Editing a helical minibinder against a GyrI-like protein

The target, a GyrI-like domain-containing protein from Nocardioides: MSPLVPEPEGDPVVVRVAPVPIAVVREQVALEALPDFFDRTYGVVAHALEGQEIGRVGPAVAVYRGEAGATVDVAVGYPVQRPVAPTHGVVAEQLPGGLVARTIHVGPYDRLAQTYHELQSWIAAQGLVAADVMWESYLTEPTPEADPARMLTEVTWLLMD

The starting 63-residue minibinder: MSEEEEEILEEIYEEILEEFYEMMEELKESGGFNEERWAALWYGYAGLAAIFSLLLRALRRRR

In silico complex, binder last:
């Protein structure tokens, strides 16, 4: 019994998930432009959703697609109850459905690199192959007063099936 | 050669990370704090770890 029960928080799982509608801005972003990109884009998505009276159904997400290089294919925004009508660079997409590896990172964001290393190693140890799409879901909203040790970030990696 | 490339990537990572911190500090010091922009910058900070993990993965797969 106990070897088959996943540990709470931090233990990776493999699950099959349904697609999730999202409203996002997606761009091919130079590494040096990432701060400006993040600074301007979540607000653009939020404004579009407010203007169309579309409710968010989950936390903010960032989606990374393809191989990273001098630029990265990144989409940022929110899961939504219905598709957004395209406006001001905001488009309707879906988080992909299918087989995924998923874990929850507990703690400060500067420790995420270790979580990614461990997740990638775990996927390989399961005899699975990561596809070129992964996303972060920010389960806790950061504030200047927030305790970094209590931050929760869900990491999901699409698997080749 | 790949060890040197990893050091260069780490240096780039630190430079971009510093820019996120600088923008967050400027936001706290401005006359109109914006919680949405604060969170967005913080998400970018988290995403930088994802991006550089992907860069390191790509580099190592090339041997």
């Amino acid at each position: 019994m106990s070897p088959l029960v996943p540990e709470p928080e931090g233990d990776p799982v493999v699950v099959r998930v349904a697609p999730v509608p999202i409203a996002v801005v997606r761009e091919q972003v130079a590494l040096e432009a990432l701060p400006d990109f993040f600074d301007r884009t979540y607000g653009v998505v939020a404004h579009a959703l407010e203007g169309q009276e579309i409710g968010r159904v989950g936390p903010a997400v960032a989606v990374y697609r393809g191989e990273a290089g001098a630029t990265v294919d990144v989409a940022v925004g929110y899961p939504v109850q219905r598709p957004v009508a395209p406006t001001h660079g905001v488009v309707a997409e879906q988080l992909p459905g299918g087989l995924v590896a998923r874990t929850i990172h507990v703690g400060p964001y500067d420790r995420l690199a270790q979580t990614y290393h461990e997740l990638q190693s775990w996927i390989a140890a399961q005899g699975l192959v990561a596809a070129d799409v992964m996303w972060e879901s920010y389960l806790t909203e950061p504030t200047p007063e927030a305790d970094p040790a209590r931050m929760l970030t869900e990491v999901t990696w699409l698997l080749m099936d | 050669m790949s060890e040197e490339e990893e050091e260069i990537l780490e240096e780039i990572y630190e430079e971009i990370l510093e820019e996120f911190y600088e923008m967050m500090e400027e936001l706290k010091e401005s006359g109109g704090f914006n919680e949405e922009r604060w969170a967005a910058l913080w998400y970018g900070y988290a995403g930088l770890a994802a991006i550089f993990s992907l860069l390191l993965r790509a580099l190592r797969r090339r041997r």

The binder's second helix lay across target aromatics including Tyr42, Tyr64, Tyr109, Tyr116 and Tyr138. Its first helix met the target's Leu31 to Asp39 stretch, and its connecting loop reached target Pro144. All structures and binding outcomes here were computed, and none came from an assay.

The first design, E36L+A40S, was predicted to bind about as well as the start, which remained the working design. Leu36 kept the glutamate's contact with target Gly43 and added Tyr42, while Ser40 touched that tyrosine as alanine had.

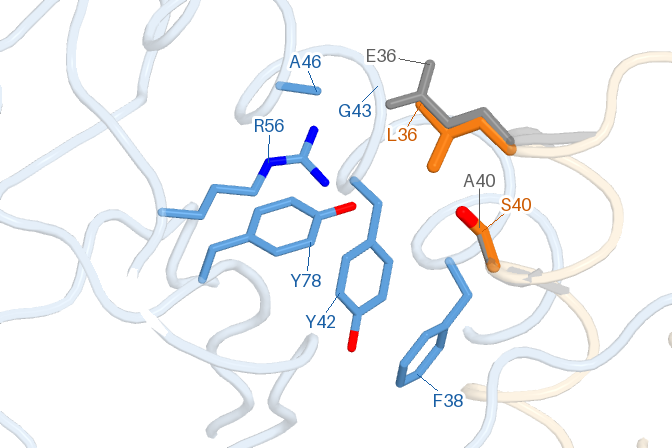
E36L+A40S near target Tyr42 and Gly43, with old side chains gray, new ones orange and target residues blue. Each close-up shows one of several predicted models, with close polar atoms joined by dashes; the description keeps to bonds found in a majority of the models.

With E19R+S53F, the predicted hold on the target tightened, and this became the working design. Ser53 had touched only target Tyr116, whereas the phenylalanine also reached His117, Gln120 and Trp157, plausibly filling space that serine left open. Arg19 stayed against target Pro35 and removed a negative charge near Asp36. Either edit could have contributed.

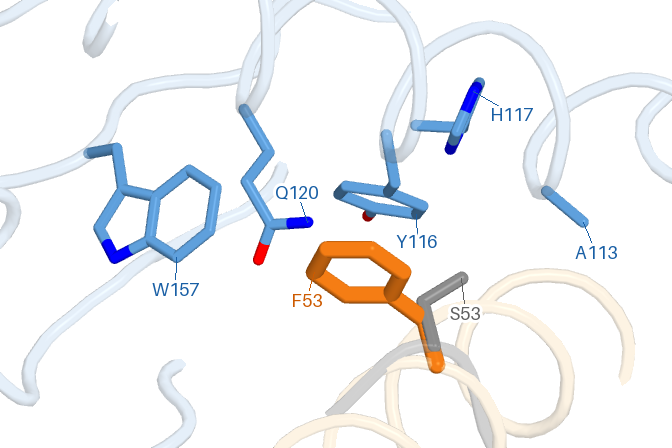
S53F beside target Tyr116, His117, Gln120 and Trp157.

Y43V+A58R was predicted to bind worse than the working design. Binder Tyr43 had spanned target Tyr42, Ala60, Tyr138 and Pro142; the shorter valine picked up Phe38 but lost Ala60 and Pro142. Arg58 formed a salt bridge with target Glu67 and a hydrogen bond to the Ala68 backbone, apparently too little to compensate.

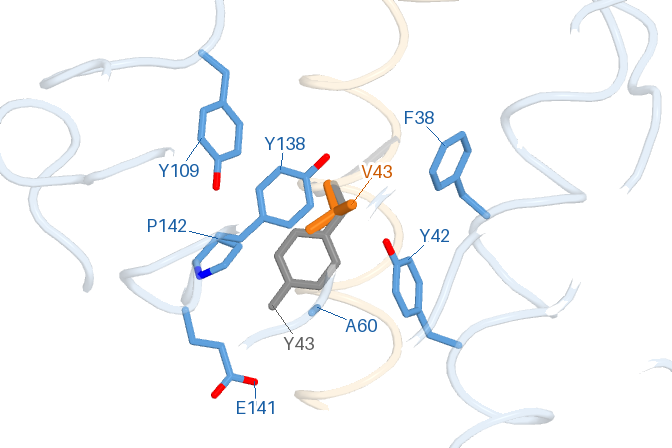
Y43V among target Phe38, Tyr42, Ala60, Tyr138 and Pro142.

Swapping in I16V+F20N+R37F+F52L left a far weaker predicted binder, with no reliable placement on the target. Binder Ile16 and Phe20 had covered the hydrophobic patch around target Leu31, Leu34 and Pro35, and Arg37 had paired with target Asp39. Shrinking that cover while removing the charge may have been too much at once.

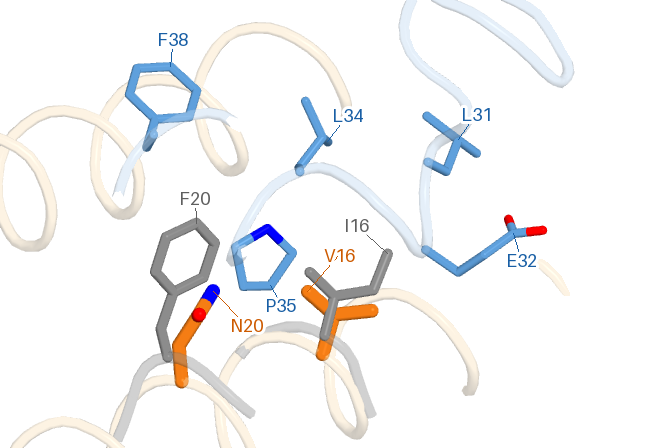
I16V+F20N, laid onto the working design's pose, near target Leu31, Leu34, Pro35 and Phe38.

Modelled engagement of the target waned sharply with L41F+A50L. Phe41 lost the leucine's contact with target Asp39 and found no stable replacement. Leu50 added target Met134 and Glu136 to the alanine's Tyr64 and Tyr116, but a bulkier group there may have crowded the site.

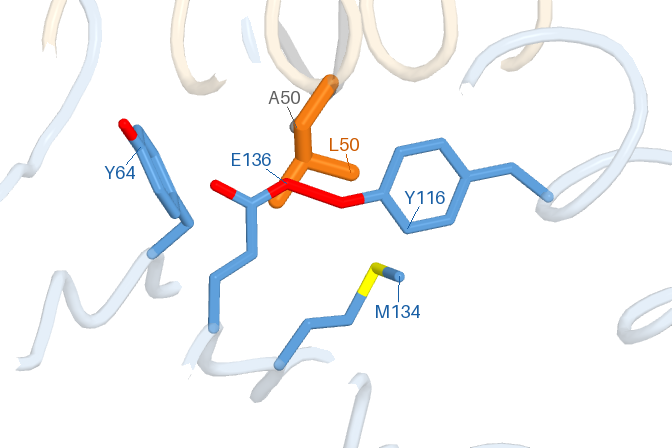
A50L among target Tyr64, Tyr116, Met134 and Glu136.

Carrying F20H+Y45F+A50L+L55F, the binder was predicted to be much weaker than the working design. His20 kept target Pro35 but lost Leu34 and Phe38, while Phe45 and Phe55 retained their predecessors' partners. Leu50 again extended to target Met134 and Glu136, adding to the suspicion of crowding without confirming it.

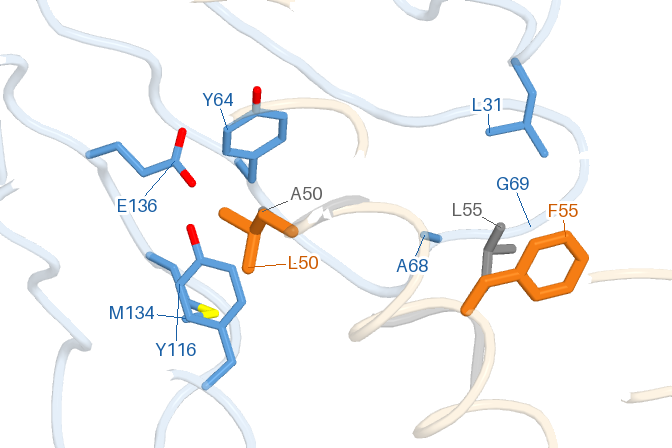
A50L+L55F with target Tyr64, Tyr116, Glu136, Leu31 and Ala68.

F33W+G47N was also expected to leave a far weaker binder. Trp33 rested on target Pro144 as phenylalanine had. Gly47 had only grazed the target, whereas asparagine pressed against its Phe38 and Tyr64 and hydrogen-bonded to Tyr64 and Tyr138. Glycine may let the helix sit close, and new hydrogen bonds need not repay the cost of burying an amide.

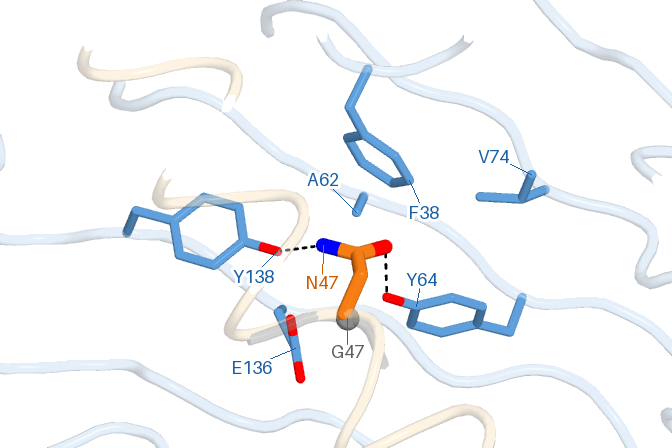
G47N among target Phe38, Tyr64 and Tyr138.

Predicted engagement waned with I12L+Y43I. Binder position 12 only brushed target Leu31 before and after. Ile43, like valine earlier, gained target Phe38 and gave up Ala60 and Pro142, which points to the missing tyrosine ring as the likelier cause.

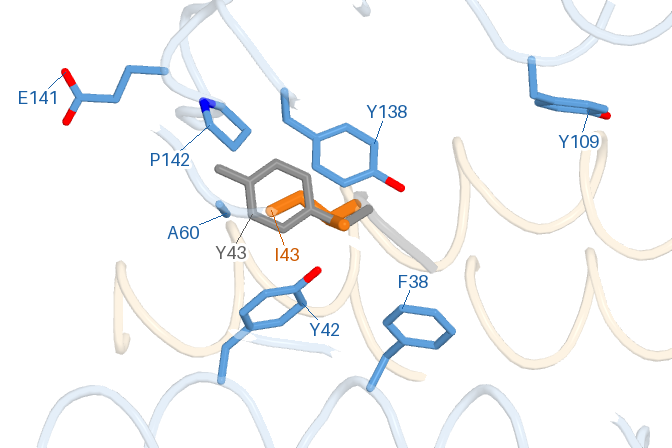
Y43I beside target Phe38, Tyr42, Ala60, Tyr138 and Pro142.

Relative to the working design, I16K+R37V+Y43L+F53V was predicted to bind far worse, and its position on the target was uncertain. It put a charge by target Leu31 and Pro35, removed the salt bridge to Asp39 and replaced two well-connected binder rings. The loss could not be assigned to one edit.

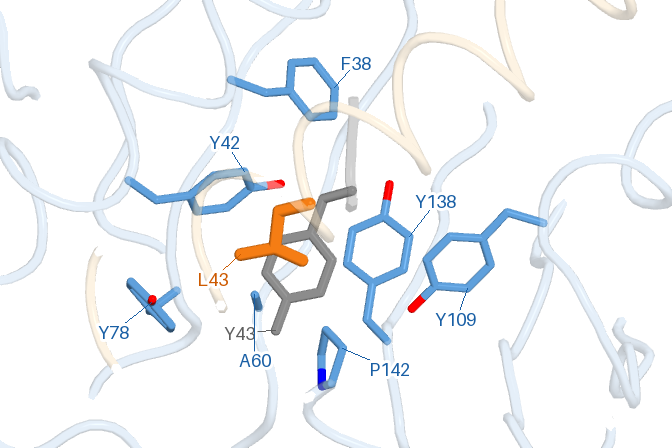
Y43L near target Phe38, Tyr42, Tyr138 and Pro142.

With F20M+A39Q+L41Q+L55A, the modelled hold loosened greatly. Gln41 gained hydrogen bonds to target Asp39 and the Pro35 backbone, and Gln39 stayed on Pro142. However, Met20 lost target Leu34 and Phe38, and Ala55 lost Leu31 and Gly69. Trading hydrophobic packing for polar contacts seems to have been a poor exchange.

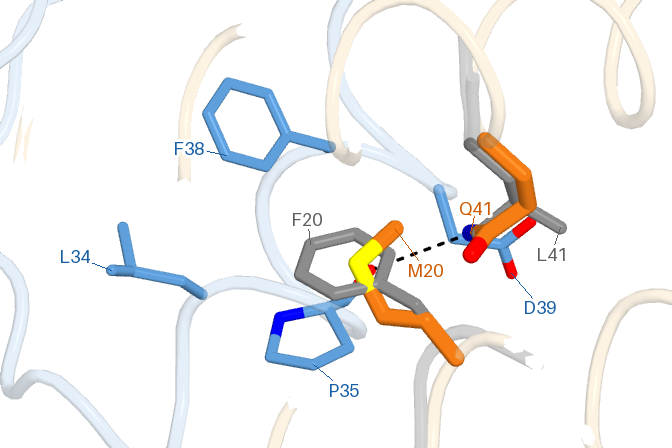
L41Q+F20M beside target Leu34, Pro35, Phe38 and Asp39.

Carrying R19M+E36D+A50P+F53Y, the binder was computed to be about equal to the working design, which stayed in place. Tyr53 kept the phenylalanine's partners, and Met19 still touched target Pro35. The compact Pro50 kept target Tyr64 and Tyr116 and added Glu136, though proline usually strains a helix. Asp36 sat near the like-charged target Glu141 without an evident net cost.

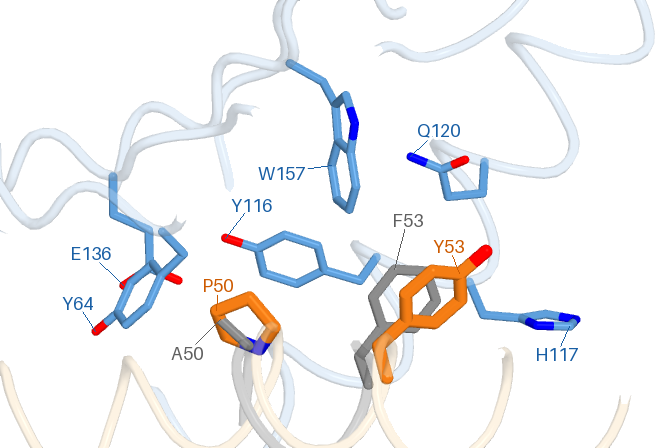
F53Y+A50P with target Tyr64, Tyr116, His117, Gln120, Glu136 and Trp157.

Swapping in F20W+A50S left a roughly equal predicted binder, and neither edit was kept. Ser50 preserved the alanine's contacts and hydrogen-bonded to target Glu136. Trp20 only grazed target Pro35, while binder Arg19 gained a salt bridge to target Asp36. Losing Phe20's packing was therefore not always costly.

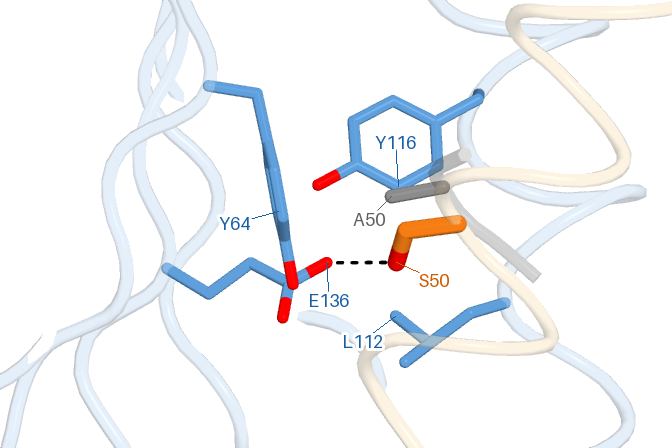
A50S among target Tyr64, Tyr116 and Glu136.

Computed engagement fell steeply with W38M+A46L+A50S+L54M. Met38 lost the tryptophan's contacts with target Thr143 and Pro144. Leu46 put more bulk against target Tyr109 and Tyr138, and binder Trp42 lost touch with Tyr109. Met54 kept the leucine's partners and Ser50 had been tolerated before, so suspicion fell mainly on positions 38 and 46.

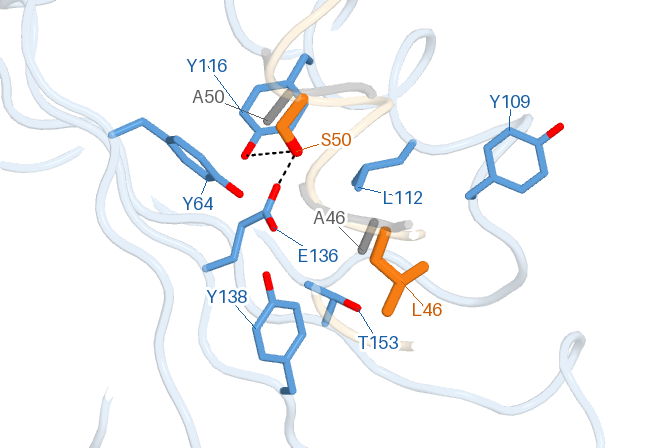
A46L+A50S near target Tyr109, Tyr116, Glu136 and Tyr138.

A40L+Y45R was expected to bind worse than the working design. Leu40 met target Tyr42 just as alanine had, but Arg45 hardly reached target Tyr109, where the tyrosine had packed. A flexible, charged side chain may cover that ring poorly.

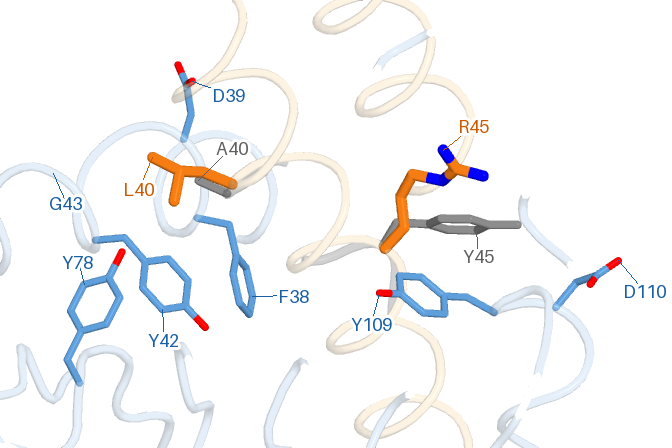
A40L+Y45R near target Tyr42, Tyr109 and Asp110.

With W38Y+A40S+Y45I+A49S, the predicted hold tightened, and this became the working design. Tyr38 kept target Thr143 and Pro144 and added Pro142, while Ser40 stayed on Tyr42. Ile45 packed against target Tyr109 and Asp110. Where Ala49 had made only glancing contact, serine hydrogen-bonded to the target's Tyr109 backbone and met Leu112. Binder Tyr21 also gained a hydrogen bond to target Asp110. The credit belongs to the edits as a group.

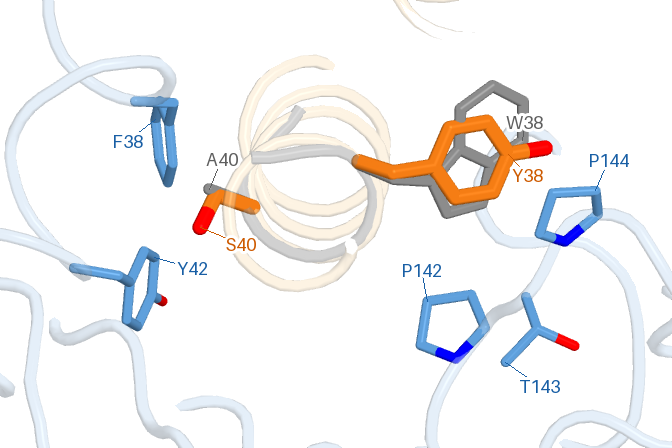
W38Y+A40S beside target Tyr42, Pro142, Thr143 and Pro144.

Carrying F33T+R37H+A46M+I51W, the binder was predicted to be much weaker than the new working design. Thr33 lost target Pro144, and His37 gave up the salt bridge to Asp39. Met46 reached further, to target Leu112 and Thr153, while Trp51 exchanged Leu34 for Ala68. Binder Trp42 again lost target Tyr109, hinting that bulk at position 46 disturbs its neighbors.

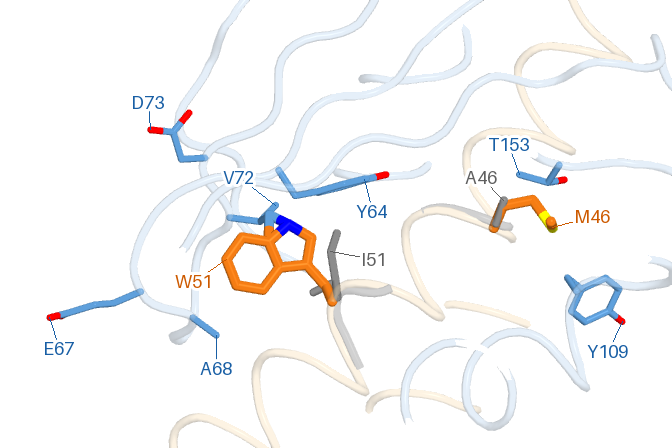
I51W+A46M near target Tyr64, Ala68, Val72, Tyr109 and Thr153.

The best design overall combined E19R+S53F with W38Y+A40S+Y45I+A49S. It had a confidently modelled interface and was predicted to bind better than the start.

Its sequence: MSEEEEEILEEIYEEILERFYEMMEELKESGGFNEERYASLWYGIAGLSAIFFLLLRALRRRR

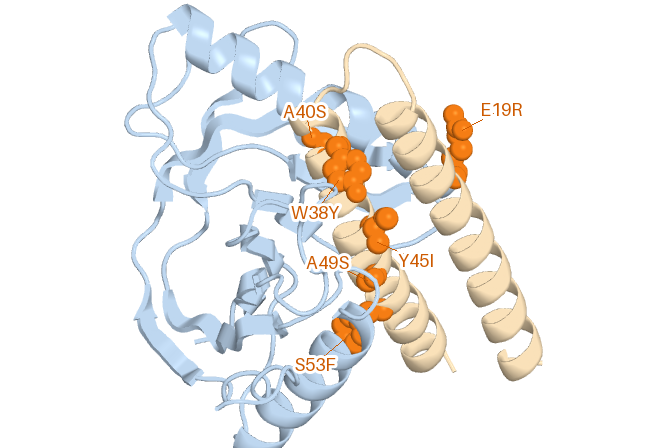
The final complex, with the target pale blue, the binder pale orange and side chains that differ from the start as orange spheres.

Because edits always came in groups, the lessons are inferences. The predictions favor aromatic side chains at three binder positions: Tyr43 spanning target Tyr42 to Pro142, phenylalanine or tyrosine at 53 against Tyr116 and Trp157, and a ring at 38 on the Pro142 to Pro144 loop. Between them they favor small residues, with Gly47, Ala46 and a compact side chain at 50. Around target Tyr109 and Asp110, they favor hydrophobic Ile45 together with hydrogen-bonding Ser49.

The best-predicted designs also kept binder Ile16, Ile51 and Leu55 over the target's Leu31 and Leu34 region, Phe33 on Pro144, and Leu41 and the positive Arg37 against Asp39. Binder positions 19 and 36 looked more forgiving. The predictions argue against aliphatic replacements for Tyr43, extra bulk at 46, 47 or 50, and giving up packing merely to gain a hydrogen bond or salt bridge.